# Side-chain requirements for a minibinder against an HPF/RaiA family protein

An exposed β-strand poses a double chemical problem: a partner must satisfy its backbone hydrogen-bonding groups while accommodating the nonpolar and charged side chains around it. Here the strand belonged to an HPF/RaiA family ribosome-associated protein from Comamonadaceae, and the partner was a 74-residue minibinder. All structures and changes in binding described here were computed rather than measured.

Target sequence: MQVIFESRHPQGGALREEALQRVRFVLRRLGAVVPRAKVMFTDINGPRGGVDKHCLLEVKTEKSGVLVISSLASDWRTALDEGLERLVRALTRTLHRQQKPVRGRLVKQDTETL

Starting binder: QEEIELEINFGKFLIRFRMYNNKDKKYIEWHLRLYNKETGKEQSVYIEQDKEEDFDEARLYLISKVVEFIRENQ

A model of the two together, with the target as the first chain:
């Protein structure tokens, strides 16, 4: 899995190695389905003041689908961790949808896998 | 609970856009589907945007994906 990191803010950029390591760890079992992931940190004016650290997570799947999670928090590590949690859930739903249910009522339904 | 849906035909391209704003979630869901009706090529984009964000970054991102798809699939 290729992981690309960008930051439009110097303090966000200081977290590069930690962010890359965290993304690779969380997504470690999905490399065959997700060849590329991108992490971008920005600092925006939050509607609540102090909640202004933005983490954008972008992944491309092999079937020409793109998933993007935009997460806002008071610090980039929290934005990244919450964003990754949401990303894994969205990826799991996408992978589950690609599993065609077998035609018929006698087949056990798969609700979640992997 | 709030939903917006838009479908645009632009020559050989079909563009489908949906937005879902569920009050029980802290994010807005955006769905984009792009089709080239002549080649059958398609692309999907799914975005979860945090509701506390102040600007239309998701909309700008989706517009950029539409432009990119049209340019690459002429």
């Amino acid at each position: 899995m290729q992981v690309i990191f960008e930051s439009r803010h110097p303090q966000g950029g200081a977290l590069r190695e930690e962010a890359l390591q965290r993304v690779r760890f969380v997504l470690r079992r999905l490399g065959a389905v997700v060849p590329r992931a991108k992490v971008m940190f920005t600092d925006i004016n939050g509607p609540r003041g102090g909640v202004d650290k933005h983490c954008l997570l972008e992944v491309k799947t092999e079937k020409s689908g793109v998933l993007v999670i935009s997460s806002l928090a008071s610090d980039w590590r929290t934005a990244l961790d919450e964003g990754l949690e949401r990303l894994v859930r969205a990826l799991t739903r996408t992978l589950h949808r690609q599993q065609k249910p077998v035609r018929g009522r006698l087949v056990k339904q798969d609700t979640e896998t992997l | 609970q709030e939903e917006i849906e838009l479908e645009i035909n632009f020559g050989k391209f079909l563009i489908r856009f949906r937005m879902y704003n569920n009050k029980d979630k802290k994010y807005i869901e955006w769905h984009l589907r792009l089709y080239n009706k002549e080649t059958g090529k398609e692309q999907s984009v799914y975005i979860e945007q945090d509701k506390e964000e102040d600007f239309d970054e998701a909309r700008l991102y989706l517009i950029s994906k539409v432009v990119e798809f049209i340019r690459e699939n002429q």

Initially, the binder's fourth strand and following loop paired with target Val66, Val68 and Ser70, while binder Glu48 formed salt bridges with Arg86 and Arg93 on a target helix. Each variant was made from, and compared with, the best design so far, the incumbent.

## 1. Strand 3 and loop position 54

K25L, Y27I and D54L together were predicted to improve binding greatly. Binder Asp54 had only grazed the target, whereas Leu54 packed against target His54, Ser70, Ser71 and Leu72 in a shifted pose. Leu25 made no persistent contact, and Ile27 largely gave up the tyrosine's packing on target Arg86. Burial of a nonpolar side chain at 54 plausibly contributed, although it was not tested alone. This variant became the incumbent.

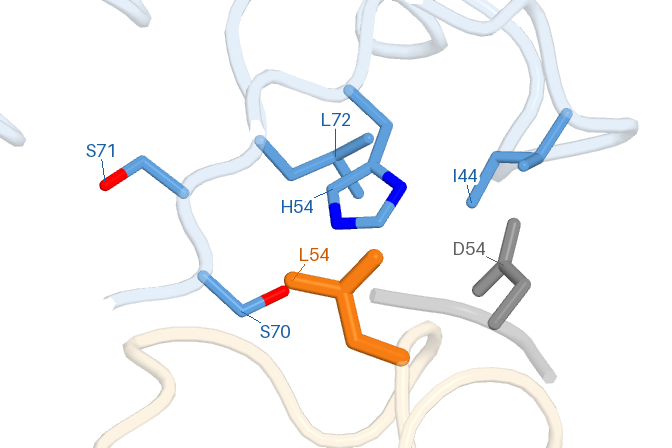
D54L near target His54, Ser70, Ser71 and Leu72, with the old binder overlaid on the new pose (old side chain gray, new orange, target blue). Only one of the repeated predictions is pictured each time, with dashes for its possible hydrogen bonds; the text goes by what most predictions agree on, which may be fewer bonds.

## 2. Strands 2 and 4

L14Y with V45L was expected to hurt binding. Binder Leu45 rested on target Val66 as valine had, and position 14 remained outside the interface. The contacts did not explain the loss, though leucine generally favors strands less than valine does.

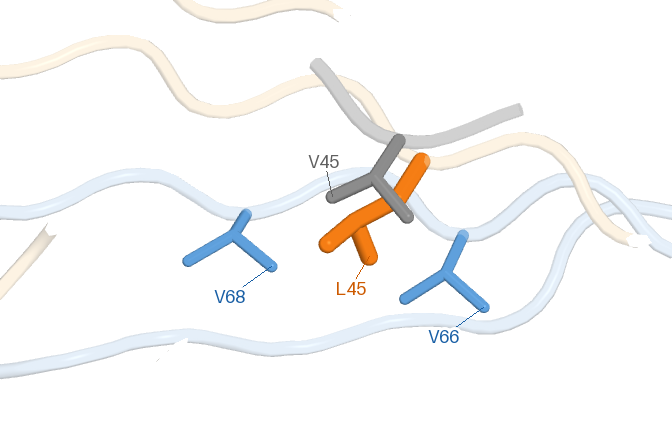
V45L beside target Val66 and Val68.

## 3. Strand 3 and the loop

A large impairment of binding was predicted for L34Q, K51Q and E53M. Binder Met53 exchanged the glutamate's contact with target Pro47 for His54, Ser70 and Leu72, but Gln51 lost the lysine's packing on Leu72. The pose shifted, and binder Glu48 lost its bonds to target Arg86. Gln34, off the interface, may also have weakened the fold.

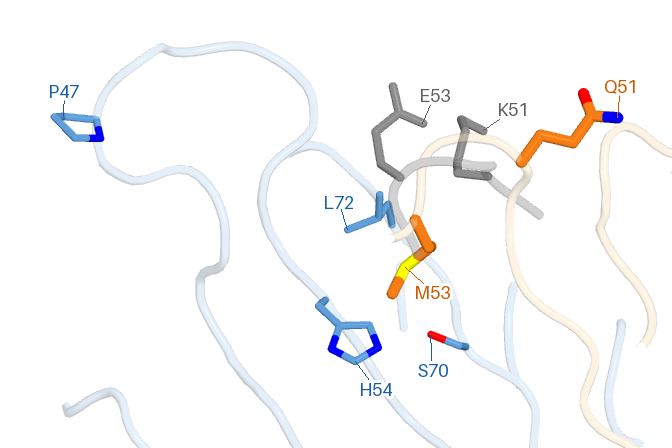
E53M and K51Q near target Pro47, His54, Ser70 and Leu72.

## 4. Strand 1 and the helix

E3Q, E5Q and E57K were predicted to impair binding. Binder Lys57 retained the packing on target Ile44 and His54, and the glutamines merely brushed the target's tail. Removing three acids and adding a base may have suited the arginine-rich target poorly.

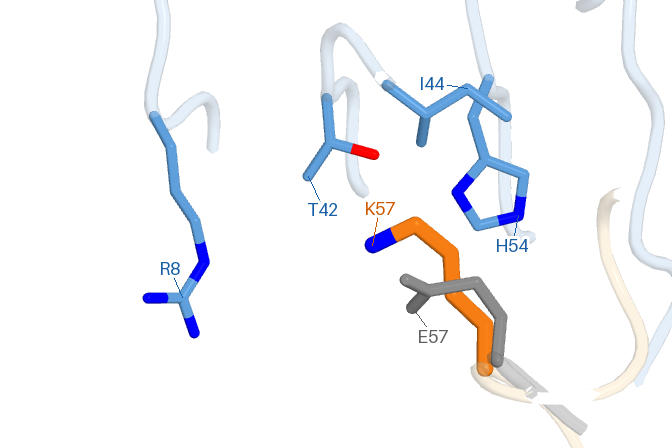
E57K near target Arg8, Ile44 and His54.

## 5. Strands 1, 2 and 3

The combination of E3L, L14F and L34Y was expected to hurt considerably. None of these binder positions held a lasting target contact before or after, yet the pose moved. Aromatic rings replacing leucines might have disturbed the binder's own packing.

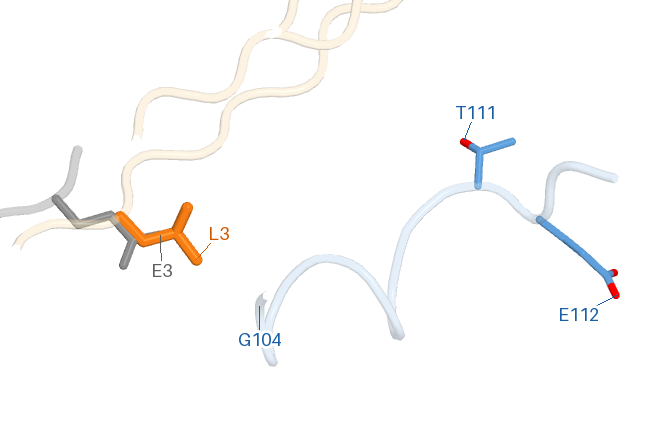
E3L with target Gly104, Thr111 and Glu112.

## 6. Strand 2, the loop and the helix

With I15W, D50E and E57R, binding was predicted to be strongly impaired. Binder Glu50 kept the salt bridge to target Arg86 but lost the aspartate's backbone pairing with Ser70 and its packing on Ser71 and Arg86. Binder Arg57 lost target His54, and Trp15 made no contact. The shorter acid may have fitted the loop better.

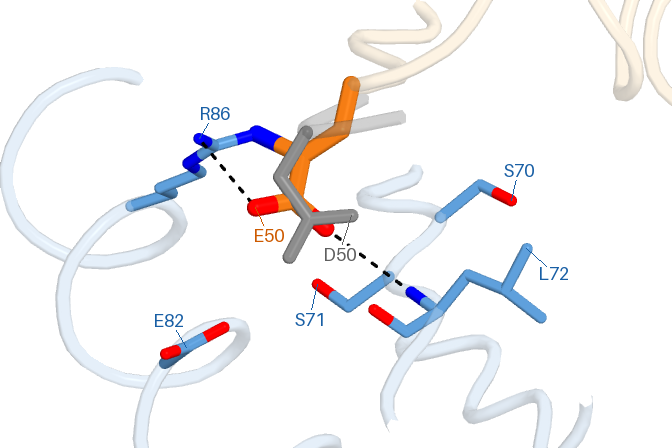
D50E among target Ser70, Ser71, Leu72, Glu82 and Arg86.

## 7. Strand 4 and loop position 53

E42S and E53L were expected to hurt binding badly. Binder position 42 still only skimmed target Ser64. Binder Leu53 left target Pro47 for Leu72, while binder Leu54 lost both Ser71 and Leu72, suggesting that the new contact came at its neighbor's expense.

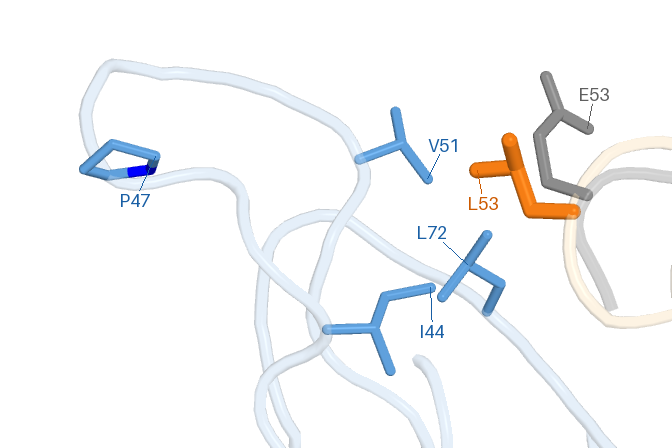
E53L near target Pro47 and Leu72.

## 8. Two tyrosines

Y35S with Y46T left predicted binding essentially unchanged. Binder Thr46 preserved the backbone bonds to target Val66 and Val68 and the packing on Leu67, so the ring appeared dispensable. Position 35 lay outside the interface. Binder Glu48 lost its salt bridge to target Arg86 without evident net cost.

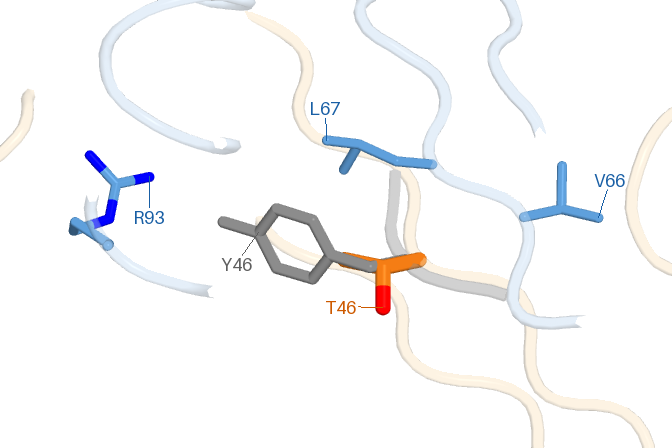
Y46T beside target Val66, Leu67 and Arg93.

## 9. Three charged positions

E3T, R18S and E57L were predicted to impair binding. Of these binder positions only 57 touched the target, where leucine kept His54 but lost Ile44. Glutamate may have spanned that patch better, although the other substitutions could have contributed.

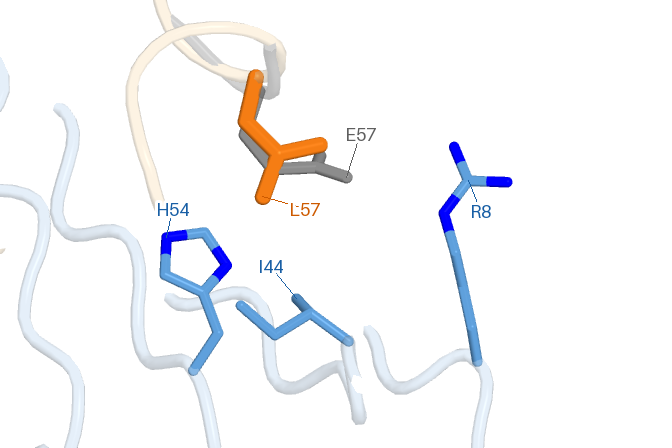
E57L near target Arg8, Ile44 and His54.

## 10. Strand 1 and loop position 53

N9I with E53G was expected to hurt substantially. Binder position 9 made no contact, and Gly53 lost the packing on target Pro47. As the pose shifted, binder Gln49 and Asp50 lost their packing on target Ser70 and Ser71, perhaps because glycine loosened the loop.

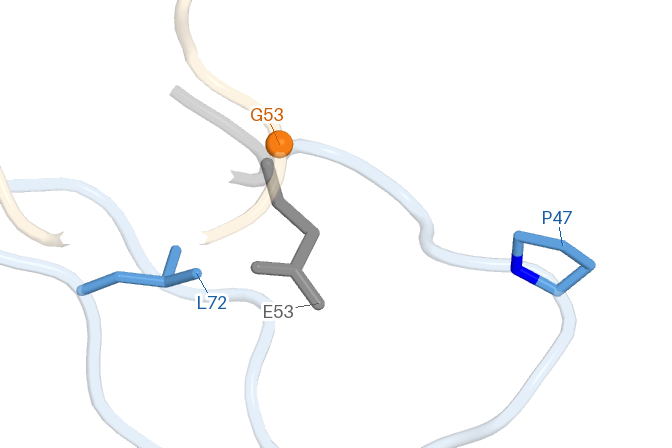
E53G with target Pro47 and Leu72.

## 11. Strand 3 and loop position 53

Binding was predicted to be severely impaired by R33S and E53D. Binder Asp53 lost target Pro47 and only grazed Arg48 and Leu72 in a shifted pose. Position 33 contacted the target in neither form, and the two effects could not be separated.

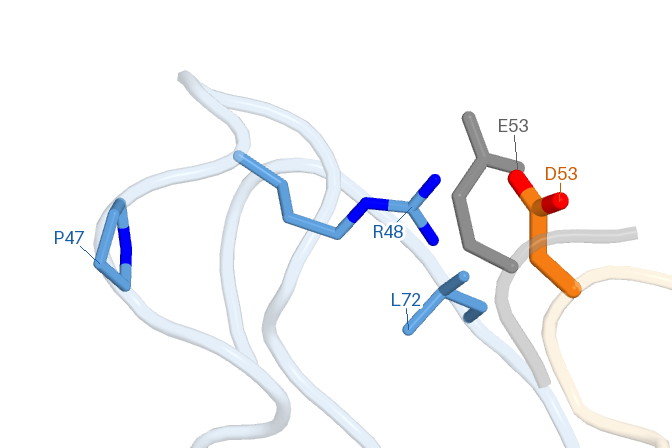
E53D near target Pro47, Arg48 and Leu72.

## 12. Two positions on strand 4

Q43H and E48R were expected to hurt. The binder adopted a different pose: His43 left the edge of target Ser64 and Val66 to hydrogen-bond with Glu6 and Arg8, while binder Arg48 paired with target Val3, close to Arg24. Replacing the acid that had bridged target Arg86 and Arg93 probably made the original site repulsive.

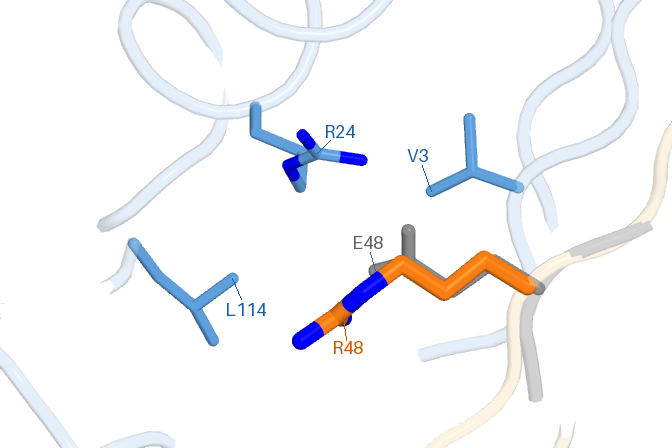
E48R near target Val3 and Arg24, with the old binder overlaid on the new pose.

## 13. Strands 1 and 4

No appreciable change in binding was predicted for E5Q, G40T and Y46M. Binder positions 5 and 40 stayed clear of the target. Met46 maintained the pairing with target Val66 and Val68 and the packing on Leu67, again suggesting that no ring was needed.

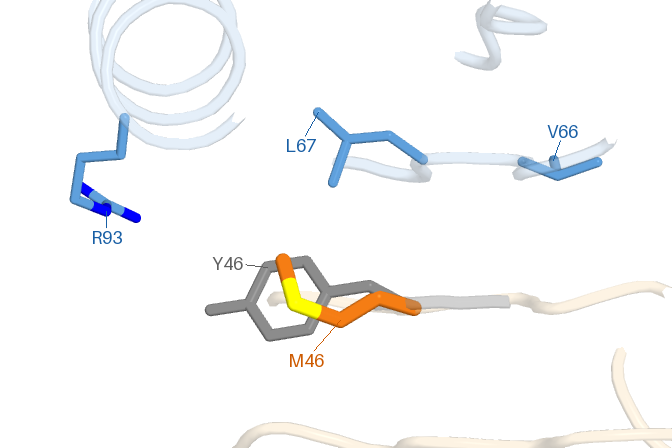
Y46M beside target Val66, Leu67 and Arg93.

## 14. Two charge reversals

E48R with K65E was predicted to impair binding greatly. No reliable pose emerged, so new contacts could not be assigned. In the incumbent, binder Glu48 engaged target Arg86 and Arg93, and binder Lys65 lay near target Glu58. Both reversals would have brought like charges together.

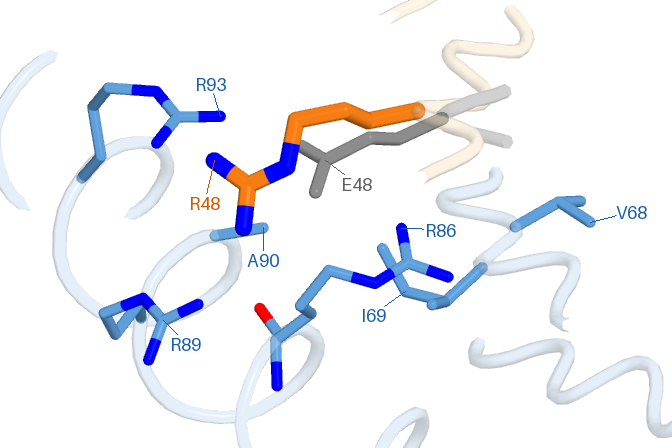
E48R near target Arg86, Arg89 and Arg93, with the variant overlaid on the earlier pose.

## 15. Strand 4 and loop position 53

I47F with E53D was predicted to improve binding. Binder Ile47 had packed only on target Val68, whereas Phe47 also reached Leu56 and Ser70. Binder Asp53 packed on target Leu72 instead of Pro47, and Glu48 gained packing on target Arg86 as the pose shifted. Since E53D had also appeared in the unfavorable variant 11, the ring's broader coverage was the likelier cause. This variant became the incumbent.

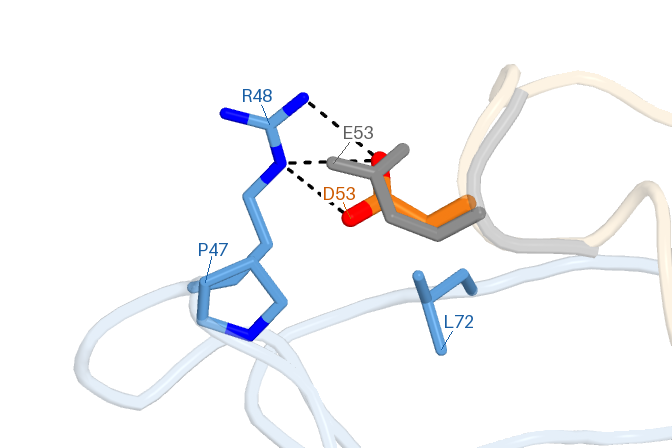
E53D near target Pro47, Arg48 and Leu72.

## 16. The end of strand 4 and the loop

F47Y, E48P and L54F were expected to hurt severely. All three binder positions lost their target contacts, and binder Asp50 no longer paired with target Ser70. Proline lacks the amide hydrogen needed for strand pairing and also removed the charge, offering a plausible explanation that left the aromatic substitutions unresolved.

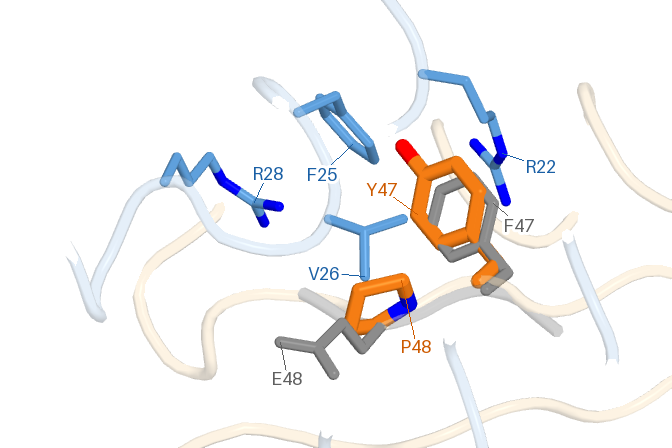
E48P and F47Y with target Arg22, Phe25, Val26 and Arg28, the old binder overlaid on the new pose.

## 17. The middle of strand 4

The pair Y46R and F47M was predicted to impair binding. Binder Arg46 kept the backbone pairing and hydrogen-bonded to target Thr94, but set a positive charge beside Arg93, to which the incumbent's tyrosine had hydrogen-bonded. Binder Met47 retained only target Val68, and Glu48 lost its hold on target Arg86. Repulsion and reduced packing may both have mattered.

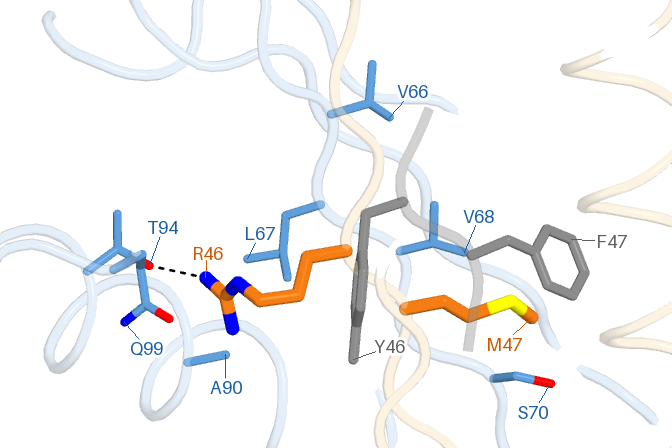
Y46R and F47M near target Leu67, Val68, Ser70 and Thr94.

## 18. Strand 4 and loop position 53

S44I and D53E were expected neither to help nor to hurt appreciably. Binder Ile44 kept the pairing with target Val66 but lost the serine's hydrogen bond to the Ser64 backbone. Binder Glu53 touched target Leu72 more lightly than aspartate had. Either acid therefore seemed acceptable alongside Phe47.

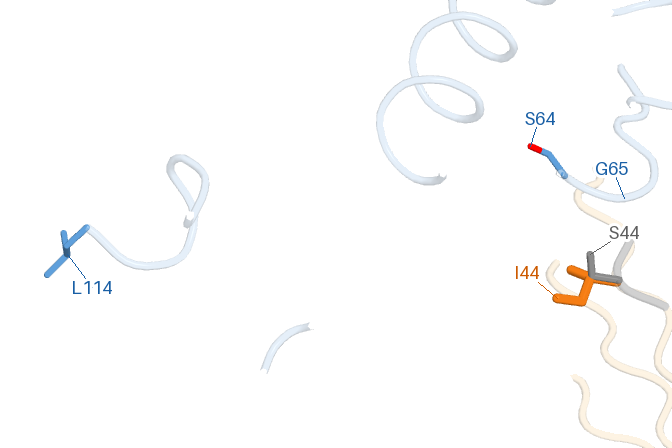
S44I beside target Ser64 and Gly65.

## 19. Two aromatic positions

For F47K with Y61W, a large impairment of binding was predicted, and no trustworthy pose was obtained. Binder Phe47 and Tyr61 had both covered target Leu56 and Val68, with Tyr61 also hydrogen-bonding to Glu58. Lysine would have put a charge on this nonpolar patch, and tryptophan would have added bulk while removing the hydroxyl.

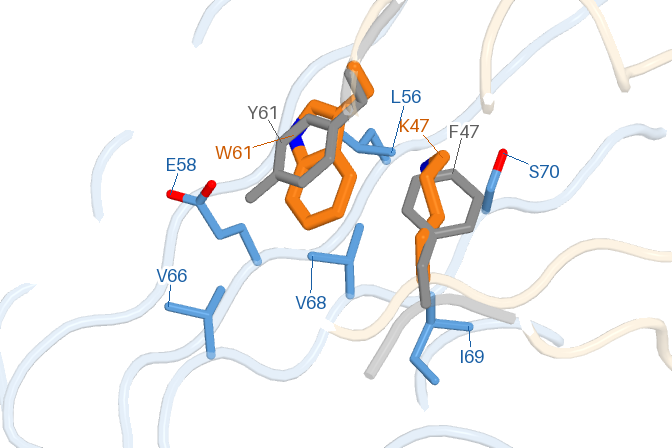
F47K and Y61W near target Leu56, Glu58 and Val68, with the variant overlaid on the earlier pose.

## The resulting design and the target's preferences

Variant 15 was the best overall, carrying K25L, Y27I, I47F, E53D and D54L. It was predicted to bind far better than the starting design, through a confidently modelled interface.

Final binder: QEEIELEINFGKFLIRFRMYNNKDLKIIEWHLRLYNKETGKEQSVYFEQDKEDLFDEARLYLISKVVEFIRENQ

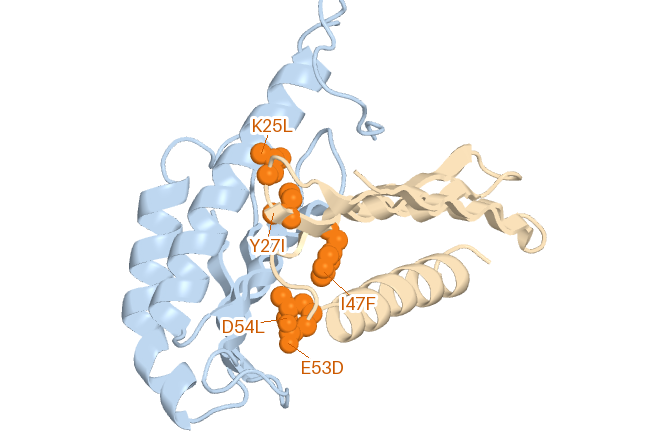
The final complex, with the target pale blue, the binder pale orange and the side chains differing from the start as orange spheres.

The predictions favored backbone pairing of binder positions 44, 46, 48 and 50 with target Val66, Val68 and Ser70, reinforced by nonpolar packing. Binder Phe47 and Tyr61 covered target Leu56 and Val68, and binder Leu54 filled the patch between target His54 and Leu72. Charge complementarity completed the interface, with binder Glu48 facing target Arg86 and Arg93, binder Asp50 facing Arg86, and binder Lys65 facing target Glu58. Binder position 46 tolerated tyrosine, threonine or methionine, position 53 fared best with an acid, and glutamate was preferred at 57.

Because substitutions were always combined, these assignments remained inferences. The predictions argued against positive charge at binder positions 46 to 48 or 57, proline in the pairing strand, a longer acid at 50, and glycine or nonpolar residues at 53. They also counselled against replacing binder Leu14 and Leu34, which may have supported the fold that presented the strand.